# Substitutions in a Plastocyanin Minibinder

The target is plastocyanin from Idiomarina. Its binding site combines strands and loops bearing aromatic side chains with an arginine-rich helical stretch.

Target sequence: MKRFFVGVFFMVSAVQNVVADTVRVEVVAADGQPLVNAALLIEREKPSVKVPGQSAVVDQVDKQFTPTVSAVEPGTDVVFPNSDNIRHHVYSFSAAKNFELKLYSDKEKPSVNFDKAGIVTLGCNIHDQMVAYVLVSDEYDVAVTNEQGIAELNLEEREPPAEIKVWHYWMGDELSKAQSVQLTSDSGKLTAQVQVSPPVQKDKEPSRLEQRFNRRGN

Starting minibinder sequence: MEEELEALAEALIERGGTDDEWDALYNLVDAAPVTPDFRNYMYFALYEDSGSERVRRRLKARN

The two are predicted to dock like this:
Amino acid sequence: MKRFFVGVFFMVSAVQNVVADTVRVEVVAADGQPLVNAALLIEREKPSVKVPGQSAVVDQVDKQFTPTVSAVEPGTDVVFPNSDNIRHHVYSFSAAKNFELKLYSDKEKPSVNFDKAGIVTLGCNIHDQMVAYVLVSDEYDVAVTNEQGIAELNLEEREPPAEIKVWHYWMGDELSKAQSVQLTSDSGKLTAQVQVSPPVQKDKEPSRLEQRFNRRGN
Amino acid sequence: MEEELEALAEALIERGGTDDEWDALYNLVDAAPVTPDFRNYMYFALYEDSGSERVRRRLKARN
Repeated sequence: MKRFFVGVFFMVSAVQNVVADTVRVEVVAADGQPLVNAALLIEREKPSVKVPGQSAVVDQVDKQFTPTVSAVEPGTDVVFPNSDNIRHHVYSFSAAKNFELKLYSDKEKPSVNFDKAGIVTLGCNIHDQMVAYVLVSDEYDVAVTNEQGIAELNLEEREPPAEIKVWHYWMGDELSKAQSVQLTSDSGKLTAQVQVSPPVQKDKEPSRLEQRFNRRGN
Repeated sequence: MEEELEALAEALIERGGTDDEWDALYNLVDAAPVTPDFRNYMYFALYEDSGSERVRRRLKARN
């Protein structure tokens, strides 16, 4: 008598493969040129959770800050290496972070903790036009455009929004100055056009204040 | 606007500004519709060159 084998039903749990959805967005200025160093701001569903020991790097190379725009979580330590063969001074008087790193060489790697949300403008008093920006974001996931004006968004499984907030330092030093723009799709290519233009460039002659400040030889 | 703010700072440096004059220039810089890097530069110039302890304390307290 052969009847009734109790079949053990093996339920294969399908592990849902979470596909990371990286979406490329091209950002262009009012003139249609690529908008470099633009920050795309995506509202978070949940507040940022500060993770201890987070770090980022803003280096000094060829008398420039690198990168020009960084996006960090609140509580991130930013390390300021000096990859130049000259001493640098780093300062900010931004409300989000006020600090000064006095002249230091390539042998030192000072760090600054950025714990308050907002835009921090960095300057160097020794070198003309050394400027950078640290965007400390607790409300937004941020992607910054590259040299081609392209940002990669990690939306996970969310659809691209119909509108997106874009900040660029030509708009001002507050996130409230960010523009909400339409995100248009053409053949799967996403584009955001931002109503911003470069500041008017004048023949640059150092002011008397700049000359005193920059210590041009004796 | 930027040139006007610089000219005011230079004038105060040359003749010696009072704390009230430097504080007024701080308020003008703070409210001005200028680029972020120009504002930060003016704050640094005020910090180094004003000689005003009141303005220096205001600048240190920005946080």

All structures and binding effects here are computed predictions rather than measurements. Each variant is compared with the working design, meaning the best so far. The binder has 63 residues, and every residue named with a higher number belongs to the target.

## 1. Phe44Met

Problem: What happens to binding in the Phe44Met variant?

Solution: It is predicted to go up. In binder helix 3, Phe44 rests against target His89, Tyr91, Phe93, Asn125 and Phe213. Methionine keeps Tyr91, Phe93 and Asn125, and its flexible chain may fit this crowded spot better than a rigid ring. Met44 joins the working design.

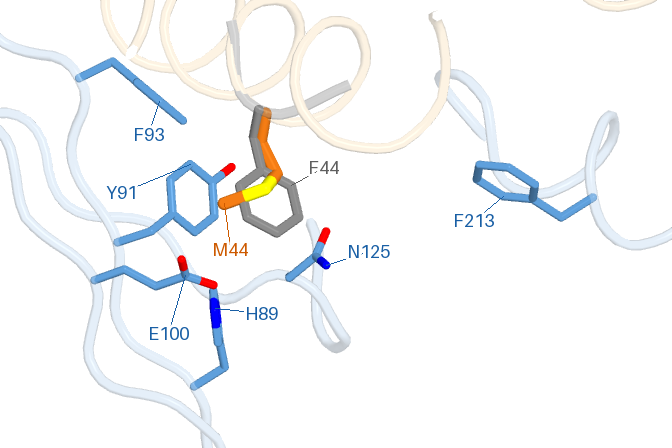
Phe44Met near target Tyr91, Phe93 and Asn125, with the old side chain gray, the new one orange and target residues blue. In every panel, a dashed line is a polar contact in that particular model; the text goes by what most predictions agree on, which may be fewer bonds.

## 2. Tyr43Arg

Problem: Does the Tyr43Arg variant show enhanced affinity over the working design?

Solution: No, predicted affinity is diminished. Both side chains reach target Phe93 from helix 3, but an aromatic ring probably makes the better partner. Binder Lys60 also loses its backbone hydrogen bond to target Asn98.

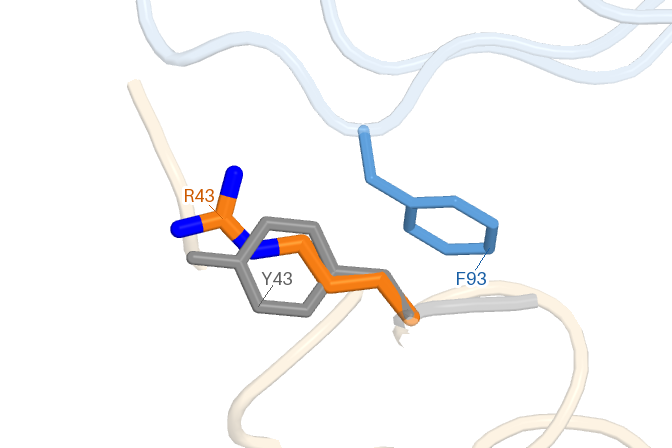
Tyr43Arg beside target Phe93.

## 3. Phe38Lys and Tyr47Ser

Problem: Does the variant with Phe38Lys and Tyr47Ser bind more tightly than the working design?

Solution: No, it is expected to bind far less tightly, and no reliable complex emerges. Serine removes a ring that lies against target Phe93. Phe38 has no consistent target contact, so lysine might instead disturb the binder's fold. Either helix 3 substitution could be responsible.

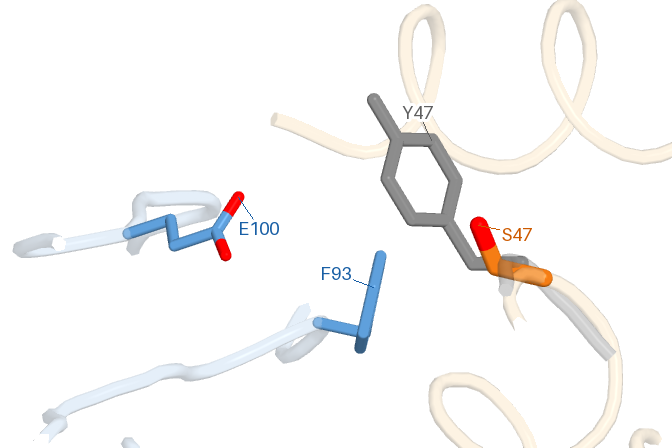
Tyr47Ser, overlaid on the earlier design's pose, near target Phe93 and Glu100.

## 4. Tyr41Gly

Problem: What impact does Tyr41Gly have on binding strength?

Solution: Computed strength decreases sharply, leaving the binder's placement uncertain. Tyr41 sits against target Asp128. Glycine removes that side chain and may also loosen helix 3.

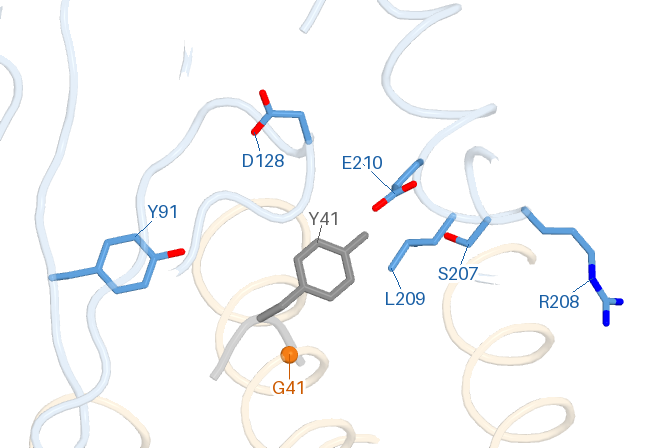
Tyr41Gly near target Asp128, Leu209 and Glu210.

## 5. Glu10Met and Ala45Tyr

Problem: What happens to binding with Glu10Met and Ala45Tyr?

Solution: It is predicted to fall steeply. In helix 1, position 10 keeps target Leu209 and trades Arg212 for Arg208. In helix 3, Ala45 only grazes Leu209, whereas tyrosine presses against Leu209 and Phe213. The added contacts do not explain the loss, and neither substitution is tested alone.

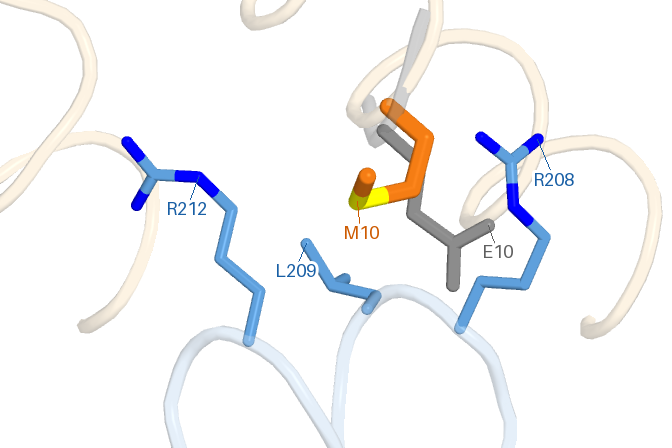
Glu10Met near target Arg208, Leu209 and Arg212.

## 6. Tyr43Val

Problem: Does Tyr43Val enhance affinity over the working design?

Solution: No, modelled affinity is greatly diminished, with no dependable bound arrangement. Valine is probably too short to replace tyrosine against target Phe93, and its branching suits helices poorly.

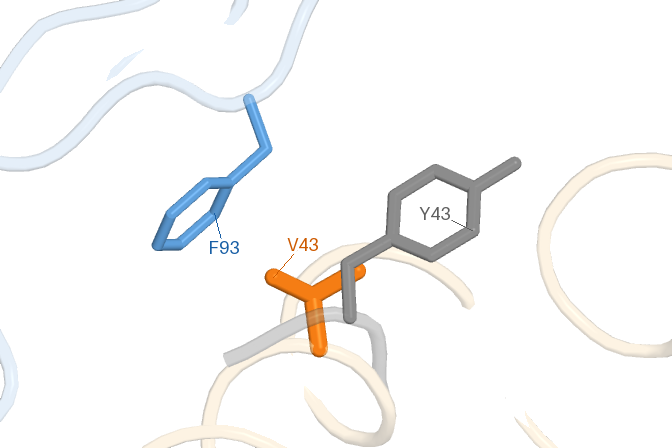
Tyr43Val beside target Phe93.

## 7. Arg39His

Problem: Does the Arg39His variant bind more tightly than the working design?

Solution: No, far less tightly by prediction, and its position is unresolved. Arg39 in helix 3 forms a salt bridge with target Asp173. Histidine, shorter and mostly neutral, is unlikely to preserve it.

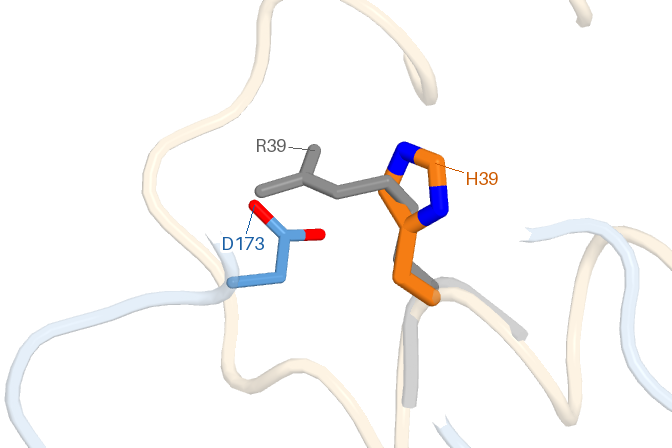
Arg39His, overlaid on the earlier design's pose, near target Asp173.

## 8. Asn63Ala

Problem: How does Asn63Ala affect binding strength?

Solution: Predicted strength decreases. The binder's last residue merely brushes target Ala95 and Lys116 in both forms, so the contacts offer no clear reason.

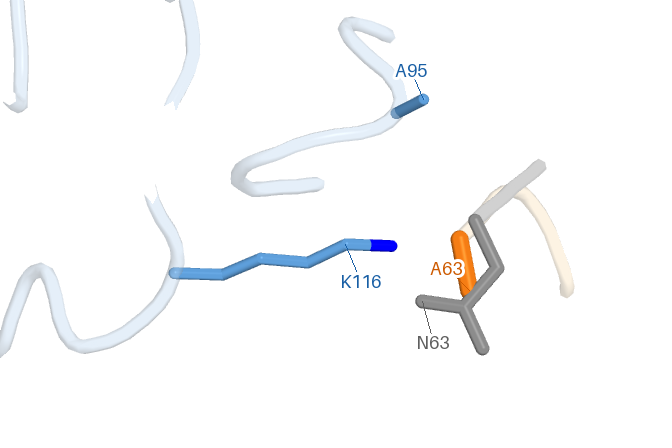
Asn63Ala near target Ala95 and Lys116.

## 9. Arg62Met

Problem: What happens to binding in the Arg62Met variant?

Solution: It is expected to drop sharply, and the complex cannot be modelled reliably. Arg62, in the terminal loop, lies against target Phe93 and hydrogen-bonds to that residue's backbone, while its own backbone bonds to Asn98. Methionine lacks arginine's side-chain hydrogen-bond donors, which may release this anchor.

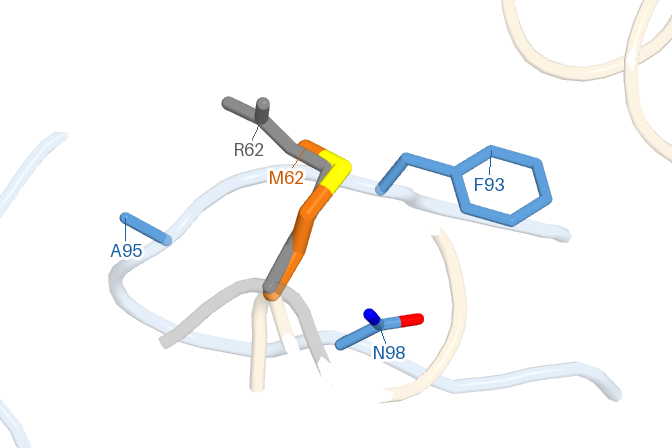
Arg62Met, overlaid on the earlier design's pose, near target Phe93, Ala95 and Asn98.

## 10. Glu14Asp and Glu48Asn

Problem: Do Glu14Asp and Glu48Asn together enhance affinity?

Solution: Yes, predicted affinity is enhanced. In helix 1, Glu14 has no stable target partner, but aspartate forms a salt bridge with Arg208. In helix 3, Asn48 keeps the hydrogen bond to target Asn125, meets Arg216 and removes a negative charge near Glu100. Either substitution may help, and both are carried forward.

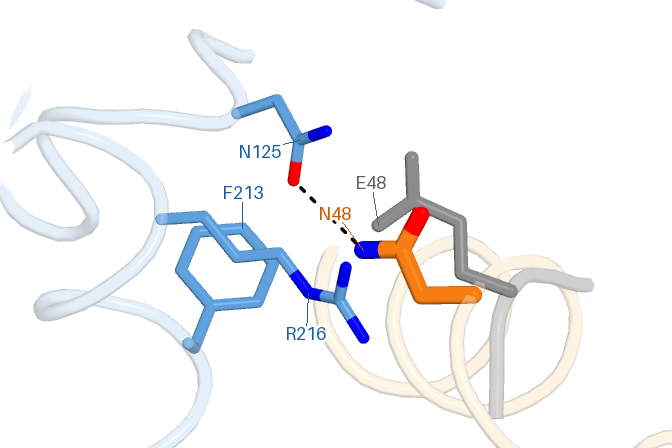
Glu48Asn near target Asn125, Phe213 and Arg216.

## 11. Met44Phe

Problem: Does the Met44Phe variant bind more tightly than the working design?

Solution: No, it is computed to bind far less tightly. The ring gains target His89 but loses Phe213. Elsewhere, binder Glu6 and Met42 lose Leu209, and Glu10 loses its salt bridge to Arg208. As in variant 1, methionine appears to let the interface settle better.

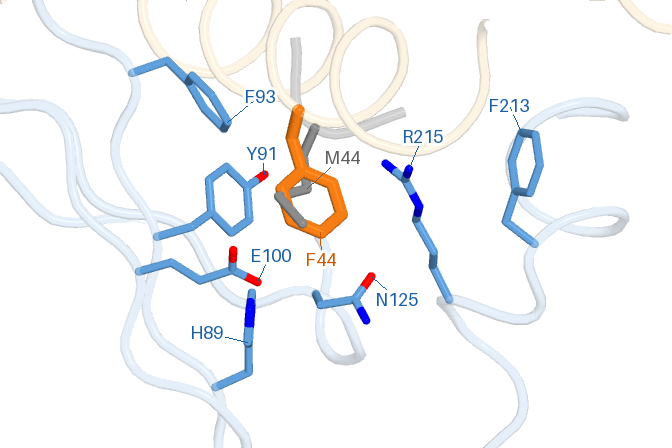
Met44Phe near target His89, Tyr91, Phe93 and Phe213.

## 12. Asp49Leu

Problem: What impact does Asp49Leu have on binding strength?

Solution: Modelled strength decreases. Asp49 in helix 3 forms salt bridges with target Arg212 and Arg216, while leucine only skims them and Leu209. Binder Met44 and Asn48 also lose their contacts with Asn125. This positive patch seems to favor an acidic partner.

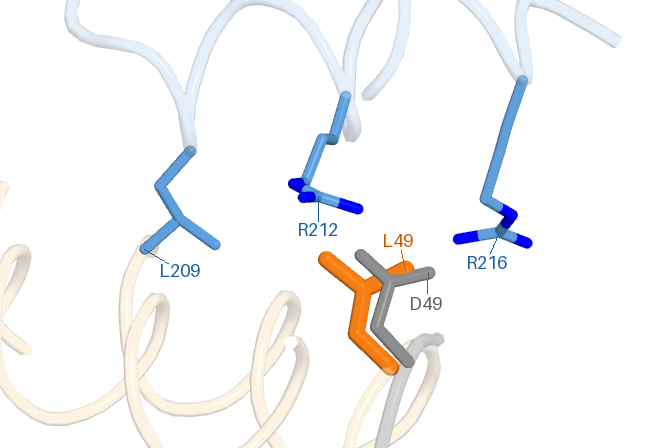
Asp49Leu near target Leu209, Arg212 and Arg216.

## 13. Ala9Leu

Problem: What happens to binding in the Ala9Leu variant?

Solution: Predicted binding goes far down, with no trustworthy placement. Ala9 in helix 1 nestles against target Leu209, probably leaving too little room for leucine.

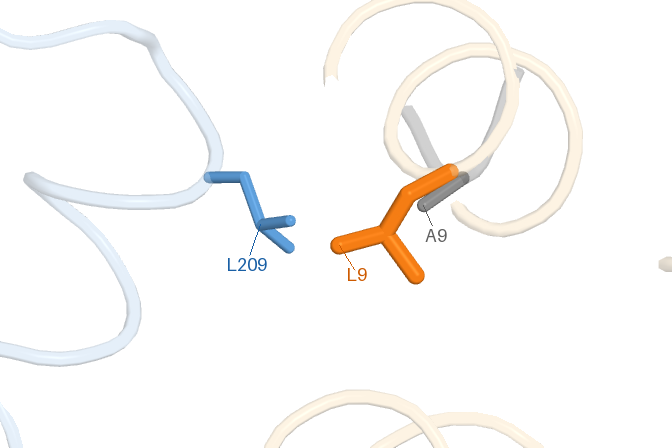
Ala9Leu, overlaid on the earlier design's pose, beside target Leu209.

## 14. Asp49Asn and Arg62Ala

Problem: Does the variant with Asp49Asn and Arg62Ala show enhanced affinity?

Solution: No, expected affinity is greatly diminished, and the bound structure is uncertain. Asparagine removes the charge facing target Arg212 and Arg216, while alanine removes the side chain that grips Phe93. Both losses plausibly matter, but their shares are unknown.

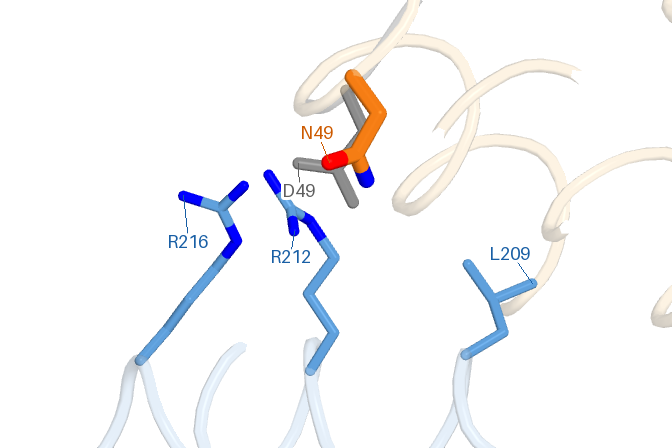
Asp49Asn, overlaid on the earlier design's pose, near target Arg212 and Arg216.

## 15. Asp37Val and Arg39Lys

Problem: Does the variant with Asp37Val and Arg39Lys bind more tightly?

Solution: No, it is predicted to bind far less tightly. Position 37, early in helix 3, contacts target Val131 either way. Lys39 stays positive but loses the salt bridge to Asp173. Together with variant 7, this suggests that arginine's reach matters, although valine may contribute to the loss.

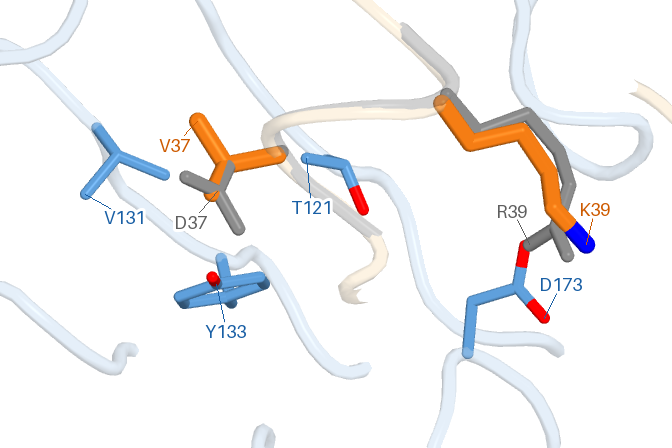
Asp37Val and Arg39Lys near target Val131 and Asp173.

## 16. Lys60Ser

Problem: How does Lys60Ser affect binding strength?

Solution: Computed strength is essentially unaffected. This helix 4 position loses a salt bridge to target Glu100 but keeps its backbone hydrogen bond to Asn98, suggesting that the bridge adds little. The working design retains lysine.

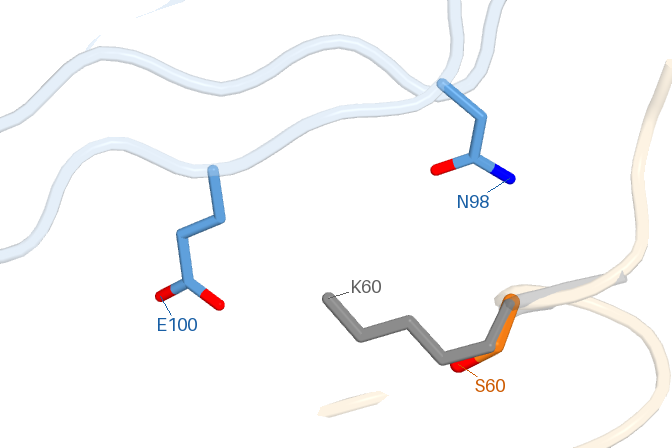
Lys60Ser near target Asn98 and Glu100.

## 17. Asp37Gly

Problem: What happens to binding in the Asp37Gly variant?

Solution: It is expected to go up. Aspartate rests on hydrophobic target Val131, whereas glycine only lightly touches Thr121, Val131 and Tyr133. Binder Pro36 exchanges Tyr169 for Thr121, and Tyr41 gains Asp128. Removing a charged side chain may let the start of helix 3 sit more comfortably. Gly37 is kept.

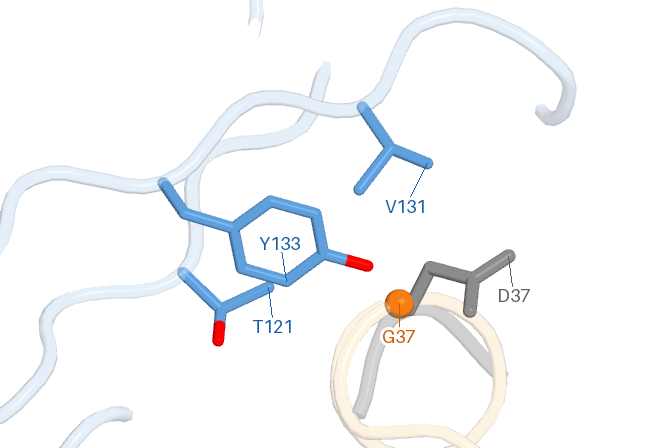
Asp37Gly near target Thr121, Val131 and Tyr133.

## 18. Gly37Ala and Asn48Glu

Problem: Do Gly37Ala and Asn48Glu enhance affinity over the working design?

Solution: No, predicted affinity is diminished. Alanine restores fuller contact with target Val131. Glu48 keeps Arg216 but loses the Asn125 hydrogen bond and returns a negative charge near Glu100. Repulsion is a plausible cause, though the two substitutions are not separated.

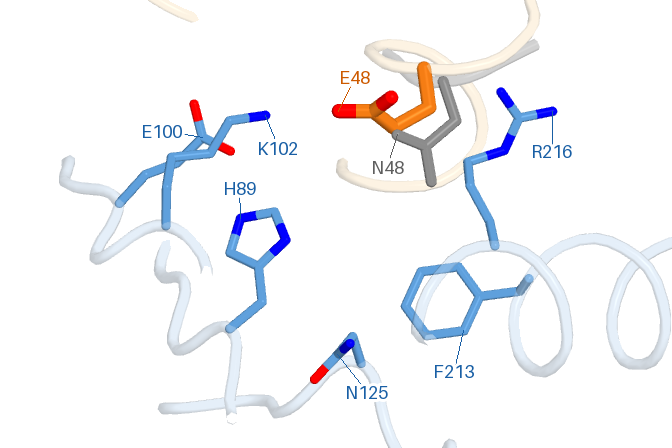
Asn48Glu near target Glu100, Asn125 and Arg216.

## What this target wants from a binder

The best design carries Glu14Asp, Asp37Gly, Phe44Met and Glu48Asn, and its predicted binding is far better than that of the start.

Final sequence: MEEELEALAEALIDRGGTDDEWDALYNLVDAAPVTPGFRNYMYMALYNDSGSERVRRRLKARN

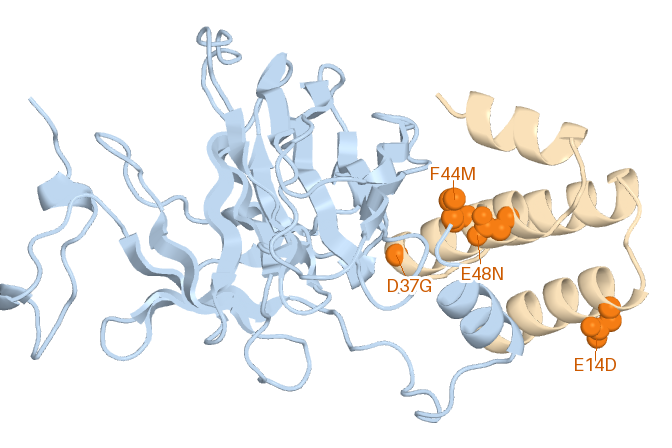
The final complex, with the target pale blue, the binder pale orange and side chains that differ from the start as orange spheres.

Binder helix 3 carries most of the modelled interface. The predictions favor tyrosine at 41, aromatic rings at 43 and probably 47 against target Phe93, and flexible methionine at 44. Pro36 and Asn40 also make contacts but are never varied.

Along the target's arginine-rich helix, they favor small Ala9 against Leu209 and acidic Asp49 facing Arg212 and Arg216. Acidic Asp14 near Arg208 and neutral Asn48 near Glu100 are favored as a pair. Elsewhere, they prefer glycine at 37, arginine at 62 and asparagine at 63. Arginine is also preferred at 39, although its salt bridge is not among the final model's contacts.

The predictions argue against adding bulk at 9, restoring phenylalanine at 44, removing the interface tyrosines or Asp49's charge, and replacing Arg39 or Arg62. Extra contacts alone do not ensure better predicted binding.